# Side-chain swaps in a nanobody against LSm5

The target was U6 snRNA-associated Sm-like protein LSm5.

Target sequence: ELVDKCIGSRIHIVMKSDKEIVGTLLGFDDFVNMVLEDVTEFEITPEGRRITKLDQILLNGNNITMLVPGGEGP

Starting nanobody, numbered sequentially along the chain: EVQLVESGGGLVQPGRSLTLSCAASGFTLSDSVMGWYRQAPGKQRELVALIFYGLTLYADSVKGRFTISRDNAKNSIYLQMNSLRPEDTALYYCAKLSPFGGYATVADVDYWGQGTQVTVSS

Predicted starting complex, target first:
Amino acid sequence: ELVDKCIGSRIHIVMKSDKEIVGTLLGFDDFVNMVLEDVTEFEITPEGRRITKLDQILLNGNNITMLVPGGEGP
Amino acid sequence: EVQLVESGGGLVQPGRSLTLSCAASGFTLSDSVMGWYRQAPGKQRELVALIFYGLTLYADSVKGRFTISRDNAKNSIYLQMNSLRPEDTALYYCAKLSPFGGYATVADVDYWGQGTQVTVSS
Repeated sequence: ELVDKCIGSRIHIVMKSDKEIVGTLLGFDDFVNMVLEDVTEFEITPEGRRITKLDQILLNGNNITMLVPGGEGP
Repeated sequence: EVQLVESGGGLVQPGRSLTLSCAASGFTLSDSVMGWYRQAPGKQRELVALIFYGLTLYADSVKGRFTISRDNAKNSIYLQMNSLRPEDTALYYCAKLSPFGGYATVADVDYWGQGTQVTVSS
């Protein structure tokens, strides 16, 4: 589907929390759990946007609200 | 009562193989991100491999040589280590990562096992 086309590419992920993730999609499973690398996390706080760099993550598909291929982030 | 018990470590020659096992109790392993980490003397503990459902993630240094697997019926994970090198010498830990608030990183370990020593030496 759409996620298949994003393997190897940057993807922007909007979480159910106040967090957004941008990273390079390495793989995913039938539950849309994902492995990402070169990850940037954006957290929306009352004081503004917090940015955290991460190397690799396993992302739980249950917490995803929206997927945006090729995203730069917010 | 979460317990993780590693086994299978030992002394092996370079180029040989070992299989590590981790028996888990106190939780349903299939619902958790599980992993193997290692710590060489004088170094920080580093990620080796993670497994969650059908996904696996490996450190670059072990890709193609190590394989993580899971047996839900035995509530256990395994690490098959092939083509071992002296650089793989370390205390290997089984780990259960914390429940997701969205994603898991190498820093999010809830529980560690006691470790099993792997020594690769001529």

All structures and binding outcomes here came from a structure prediction model, and none was measured in an experiment.

## 1. Y103N

The Y103N swap in CDR3 made the nanobody less likely to bind, by the model. Y103 had rested against target I21, L54, I57 and L59 and hydrogen-bonded to target E41, whereas the mutant could not be placed reliably. Asparagine was probably too small and polar for that hydrophobic patch. The starting design remained the incumbent.

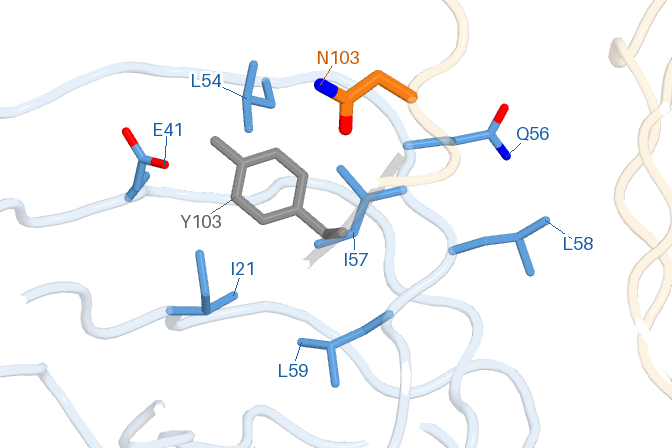
Y103N laid onto the earlier pose, with the old side chain gray, the new one orange and target residues, including I21, E41 and I57, blue. Here and below, any dashes link polar atoms that lie close in one sampled model; the text follows the consensus of the predictions, so the two can differ.

## 2. L55H

With L55H in CDR2, predicted binding became less likely, and the swap was dropped. The leucine had nestled among target F28, D29, N33, M34, V35 and L58. Histidine left the docking uncertain, perhaps because a polar ring suited this largely greasy strand surface poorly.

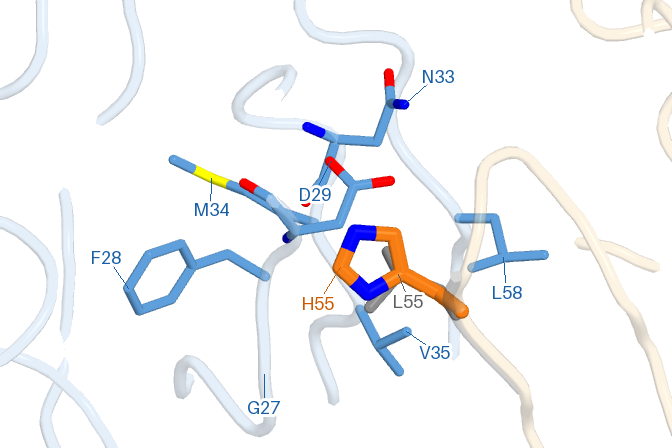
L55H laid onto the earlier pose, beside target F28, M34, V35 and L58.

## 3. L55F/Y103F

The model rated L55F/Y103F less likely to bind than the incumbent, which stayed. No dependable pose emerged. Both positions remained hydrophobic, but binder residue 55 grew bulkier near target V35 and L58, while residue 103 lost the hydroxyl that had reached target E41. This mutant alone could not separate the two effects.

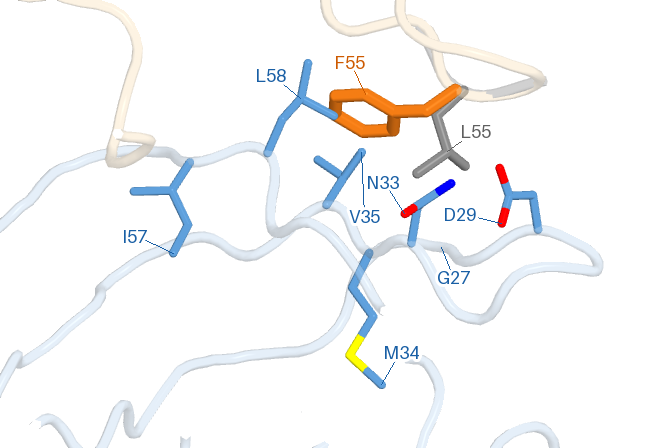
L55F overlaid on the earlier pose, near target N33, V35 and L58.

## 4. F52T/L57S

F52T/L57S, both in CDR2, lowered the modelled likelihood of binding and was set aside. Binder F52 had leaned on target N33, and binder L57 on target Q56. The mutant had no convincing placement. Small hydroxyl side chains would bury less surface, a plausible cost at either position.

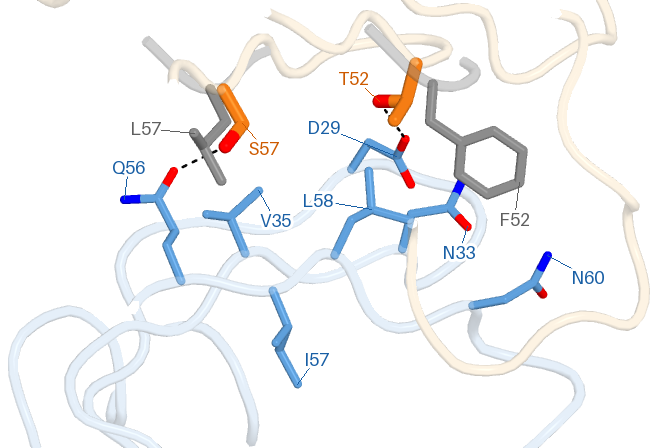
F52T/L57S with target N33, V35, Q56 and L58.

## 5. P99Y/T105W

The CDR3 mutant P99Y/T105W was far more likely to bind, by the model, and became the incumbent. P99 had made no lasting contact, but Y99 lay against target N60 and hydrogen-bonded to it. T105 had touched only target L54, whereas W105 also covered I57 and hydrogen-bonded to D55.

Next door, binder V106 gained packing and a backbone-to-backbone hydrogen bond with target Q56. The loop appeared to pair more fully along the target strand, though neither swap could be credited alone.

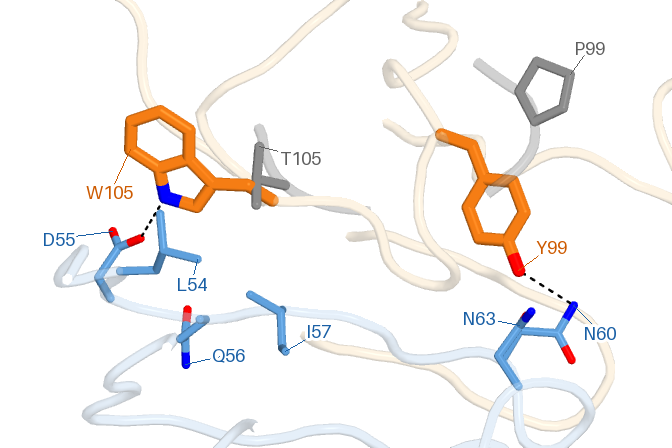
P99Y/T105W with target L54, D55, I57 and N60.

## 6. Y99H

Y99H left the design far less likely to bind in the prediction, so tyrosine stayed. Histidine kept neither the hydrogen bond nor the packing with target N60, and binder F52 lost its contact with target L58. The shorter ring may have been unable to span the gap to the target loop.

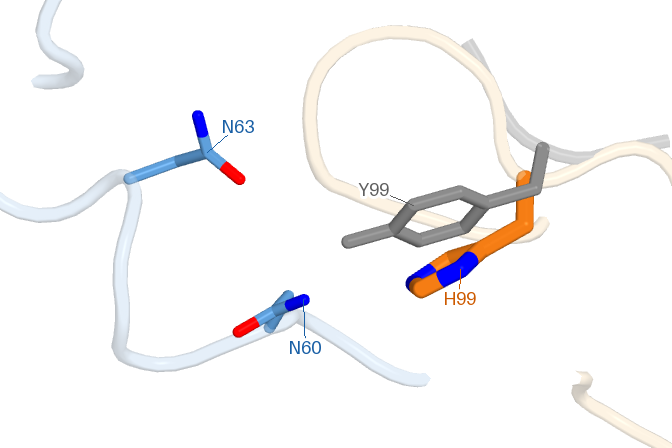
Y99H beside target N60 and N63.

## 7. V33I/G54Y

Combining CDR1 and CDR2 swaps in V33I/G54Y made predicted binding far less likely, and neither was kept. Binder I33 pressed on target L58, which valine had only grazed. Binder Y54 reached target F31 but lacked the backbone hydrogen bond that glycine had made to D29.

Elsewhere, binder F52 came off target L58, and W105 came off target I57. The added bulk seemed to make local contacts at the expense of the wider fit.

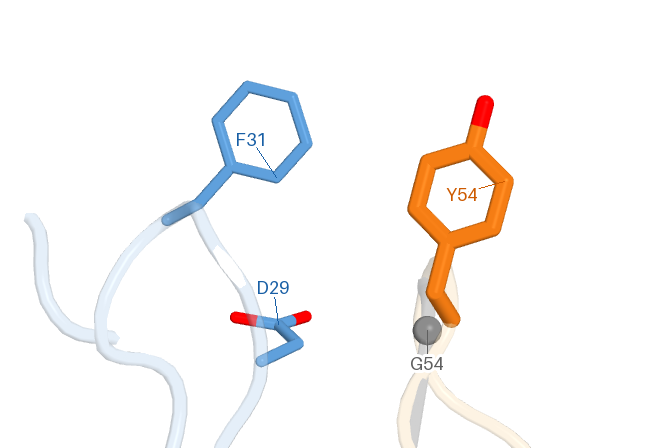
G54Y beside target D29 and F31.

## 8. Y103F

On its own, Y103F was more likely to bind, by the model, and was carried forward. Phenylalanine held on to target I21, L54, I57 and L59 while giving up E41. Packing also lapsed between binder L50 and target L58, and between binder Y99 and target N60.

Those losses did not explain the gain, although a plain ring may be cheaper to bury in a hydrophobic patch. The result cast suspicion on L55F in mutant 3, albeit in a different background.

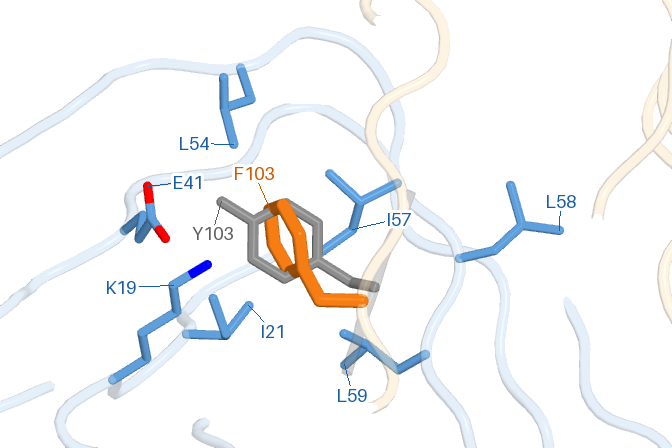
Y103F among target I21, E41, L54, I57 and L59.

## 9. G102Y

The model judged G102Y in CDR3 far less likely to bind, and the incumbent stood. The glycine backbone had hydrogen-bonded to the backbone of target N60; with tyrosine, no trustworthy pose was found. Such a close approach may leave little room for a side chain, or require backbone angles that favor glycine.

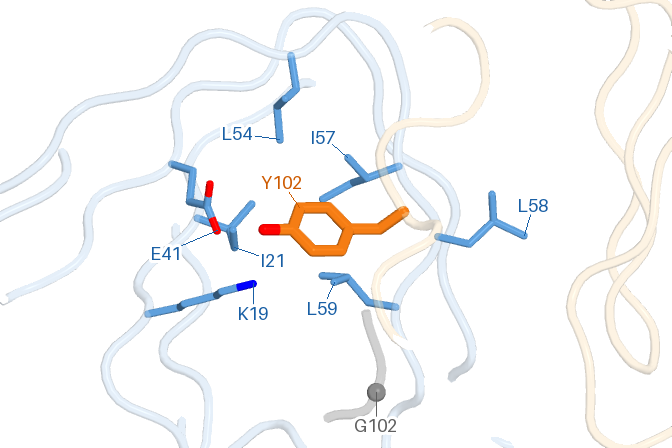
G102Y laid onto the earlier pose, with target K19, I21, E41 and L59.

## 10. G101E

G101E in CDR3 raised the predicted likelihood of binding and joined the incumbent. Glycine had only brushed target M15 and N63, and glutamate stayed similarly peripheral, adding a glancing approach to S17. Binder L55 picked up packing against target L58. No salt bridge appeared, and the local contacts offered no clear reason for the improvement.

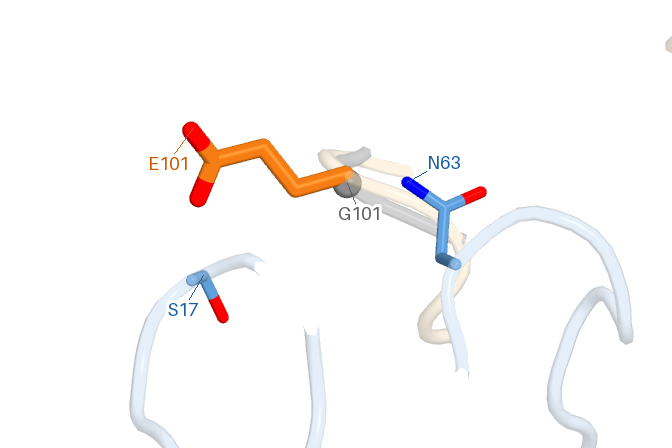
G101E near target S17 and N63.

## 11. G54D/V106N

Binding was far less likely for G54D/V106N, according to the model, and both swaps were discarded. Binder G54 had hydrogen-bonded through its backbone to target D29, and binder V106 had paired with and packed against target Q56. The mutant could not be docked with confidence. Aspartate might have repelled D29, while asparagine favors an extended strand less than valine does.

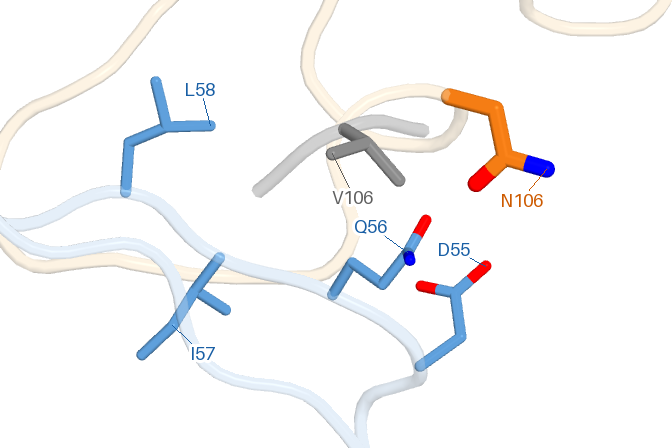
V106N overlaid on the earlier pose, alongside target D55, Q56, I57 and L58.

## 12. Y99F/W105T

Y99F/W105T came out far less likely to bind in the model and was not retained. F99 lay against target L58 and N60 but had no hydroxyl for the hydrogen bond to N60. T105 merely skimmed target Q56 and I57, giving up tryptophan's packing on L54 and I57 and its bond to D55. Either loss could have mattered.

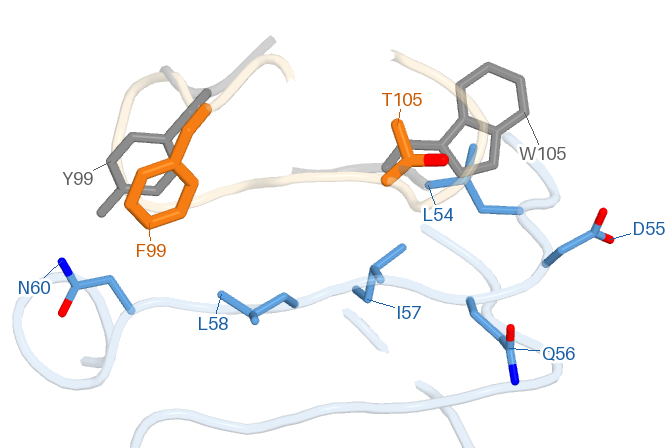
Y99F/W105T with target L54, D55, I57, L58 and N60.

## 13. F52H/V106N

For F52H/V106N, the computed chance of binding fell steeply, leaving the incumbent in place. Binder F52 had been touching target N33, L58 and N60, with binder V106 against target Q56. The mutant's placement was unresolved. Both swaps made hydrophobic contact residues polar; V106N was shared with mutant 11, but neither mutant isolated it.

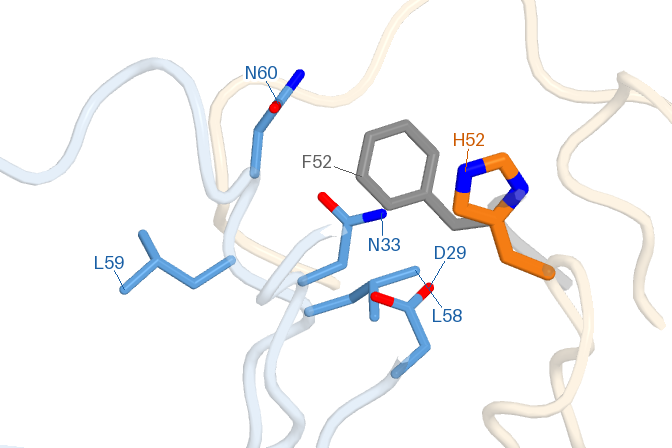
F52H near target N33, L58 and N60.

## 14. Y99E

Y99E was predicted to be far less likely to bind and was rejected. Tyrosine had supplied a hydrogen bond to target N60, and glutamate yielded no reliable complex. Together with Y99H, this suggested that polarity alone was insufficient, and that the position favored a hydroxyl held out on a long, rigid side chain.

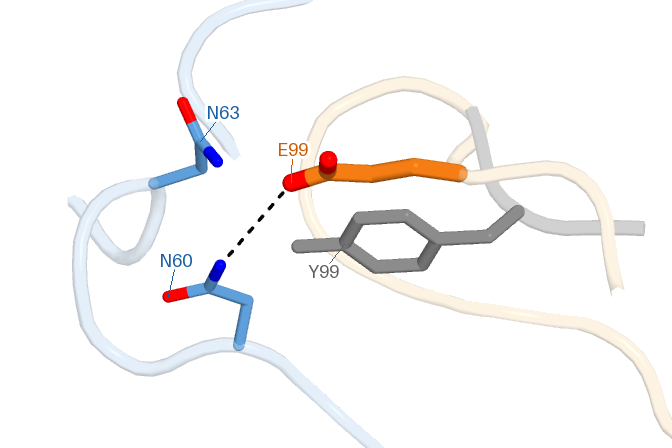
Y99E beside target N60 and N63.

## 15. G54A/L57Y

The CDR2 pair G54A/L57Y was less likely to bind, by the model, and the incumbent held. Binder A54 touched target D29 in place of glycine's backbone hydrogen bond. Binder Y57 kept the leucine's contact with target V35 but traded Q56 for L26. The new packing apparently did not repay what was lost.

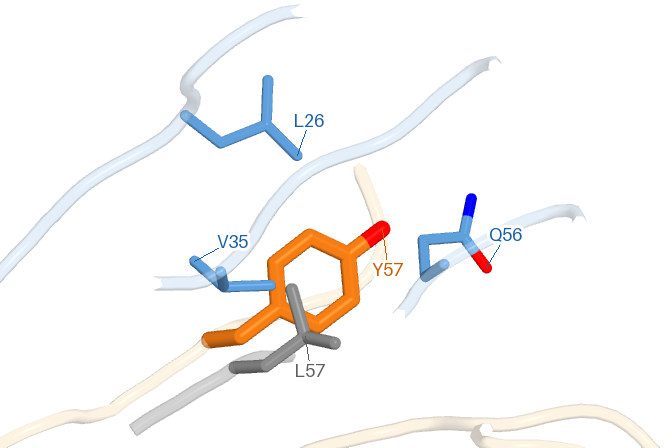
L57Y with target L26, V35 and Q56.

## 16. G102N/F103L

Swapping adjacent CDR3 residues in G102N/F103L made modelled binding far less likely, so neither change survived. G102 had paired with the backbone of target N60, and F103 had covered target I21, L54, I57 and L59. The model settled on no credible pose. Asparagine may have strained the loop, or leucine may have underfilled the patch.

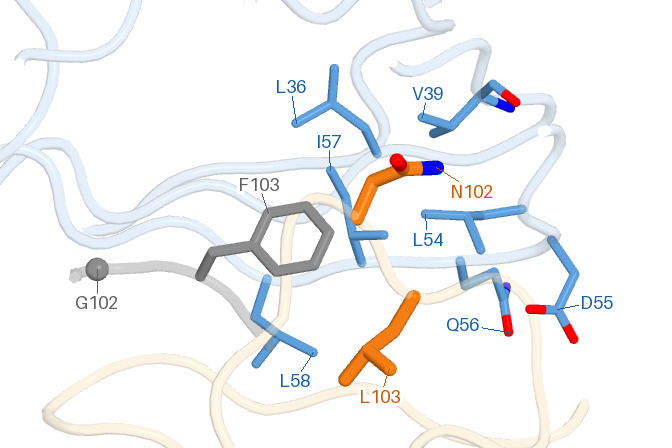
G102N/F103L laid onto the earlier pose, near target L54, I57 and L58.

## 17. W105K

With W105K, the nanobody was less likely to bind in the prediction, and tryptophan was retained. Lysine still lay against target L54, presumably through its aliphatic stem, but lost I57 and the hydrogen bond to D55. It formed no salt bridge with that aspartate, suggesting that the broad indole was more useful here than a positive charge.

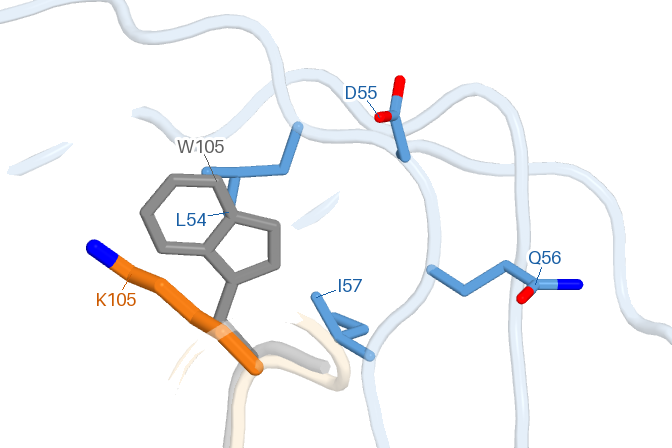
W105K alongside target L54, D55, Q56 and I57.

## 18. G102Y

G102Y, now in the background carrying E101, was again far less likely to bind, by the model, and was not adopted. This time the pose shifted. Y102 gave up the backbone bond to target N60, packed against I21, L54, I57 and L59, and hydrogen-bonded to E41. Binder F103 in turn lost target I21, L54 and I57.

Binder Y53 gained target F31, and binder E101 gained a hydrogen bond to target S17 and a salt bridge with K19. These additions apparently could not compensate for the new ring displacing its neighbor and pulling the loop out of register.

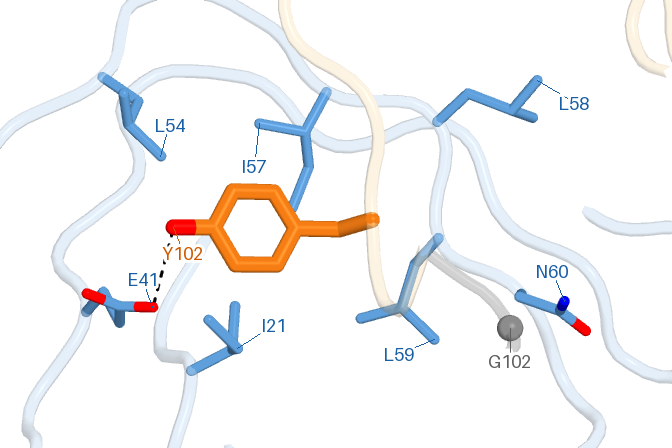
G102Y with the old binder laid onto the new pose, near target I21, E41, I57 and N60.

## The best design and what the target favored

The best design carried P99Y/G101E/Y103F/T105W, all in CDR3, and was predicted to be far more likely to bind than the start, with a confidently modelled interface.

Final sequence: EVQLVESGGGLVQPGRSLTLSCAASGFTLSDSVMGWYRQAPGKQRELVALIFYGLTLYADSVKGRFTISRDNAKNSIYLQMNSLRPEDTALYYCAKLSYFEGFAWVADVDYWGQGTQVTVSS

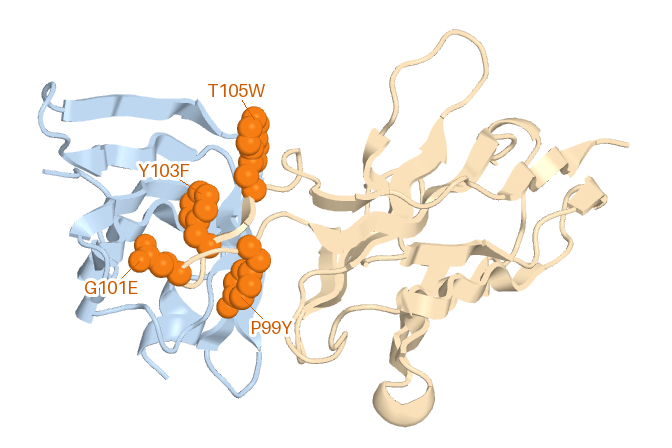
The whole final complex, with the target pale blue, the binder pale orange and the side chains that differ from the start as orange spheres.

The predictions favored a CDR3 running along the target backbone, with binder G102, A104 and V106 hydrogen-bonded to target N60, L58 and Q56, respectively. Around that pairing they preferred aromatics: phenylalanine at 103 over target I21, L54, I57 and L59, tryptophan at 105 against target L54, D55 and I57, and tyrosine at 99 reaching target N60. Glutamate at binder position 101 helped for no evident structural reason.

In CDR2, the model preferred the original residues: aromatic F52 against target N33, L58 and N60, G54 offering its backbone to target D29, and leucines at 55 and 57 around target V35. Binder V33 added packing on target L58 from CDR1.

Single swaps argued against bulk at binder position 102, a small polar residue at 103, histidine at 55, histidine or glutamate at 99, and lysine at 105. Paired swaps argued, less specifically, against replacing G54 or making positions 52, 57 and 106 polar. Extra contacts were not favored when they came at the cost of the backbone hydrogen bonds.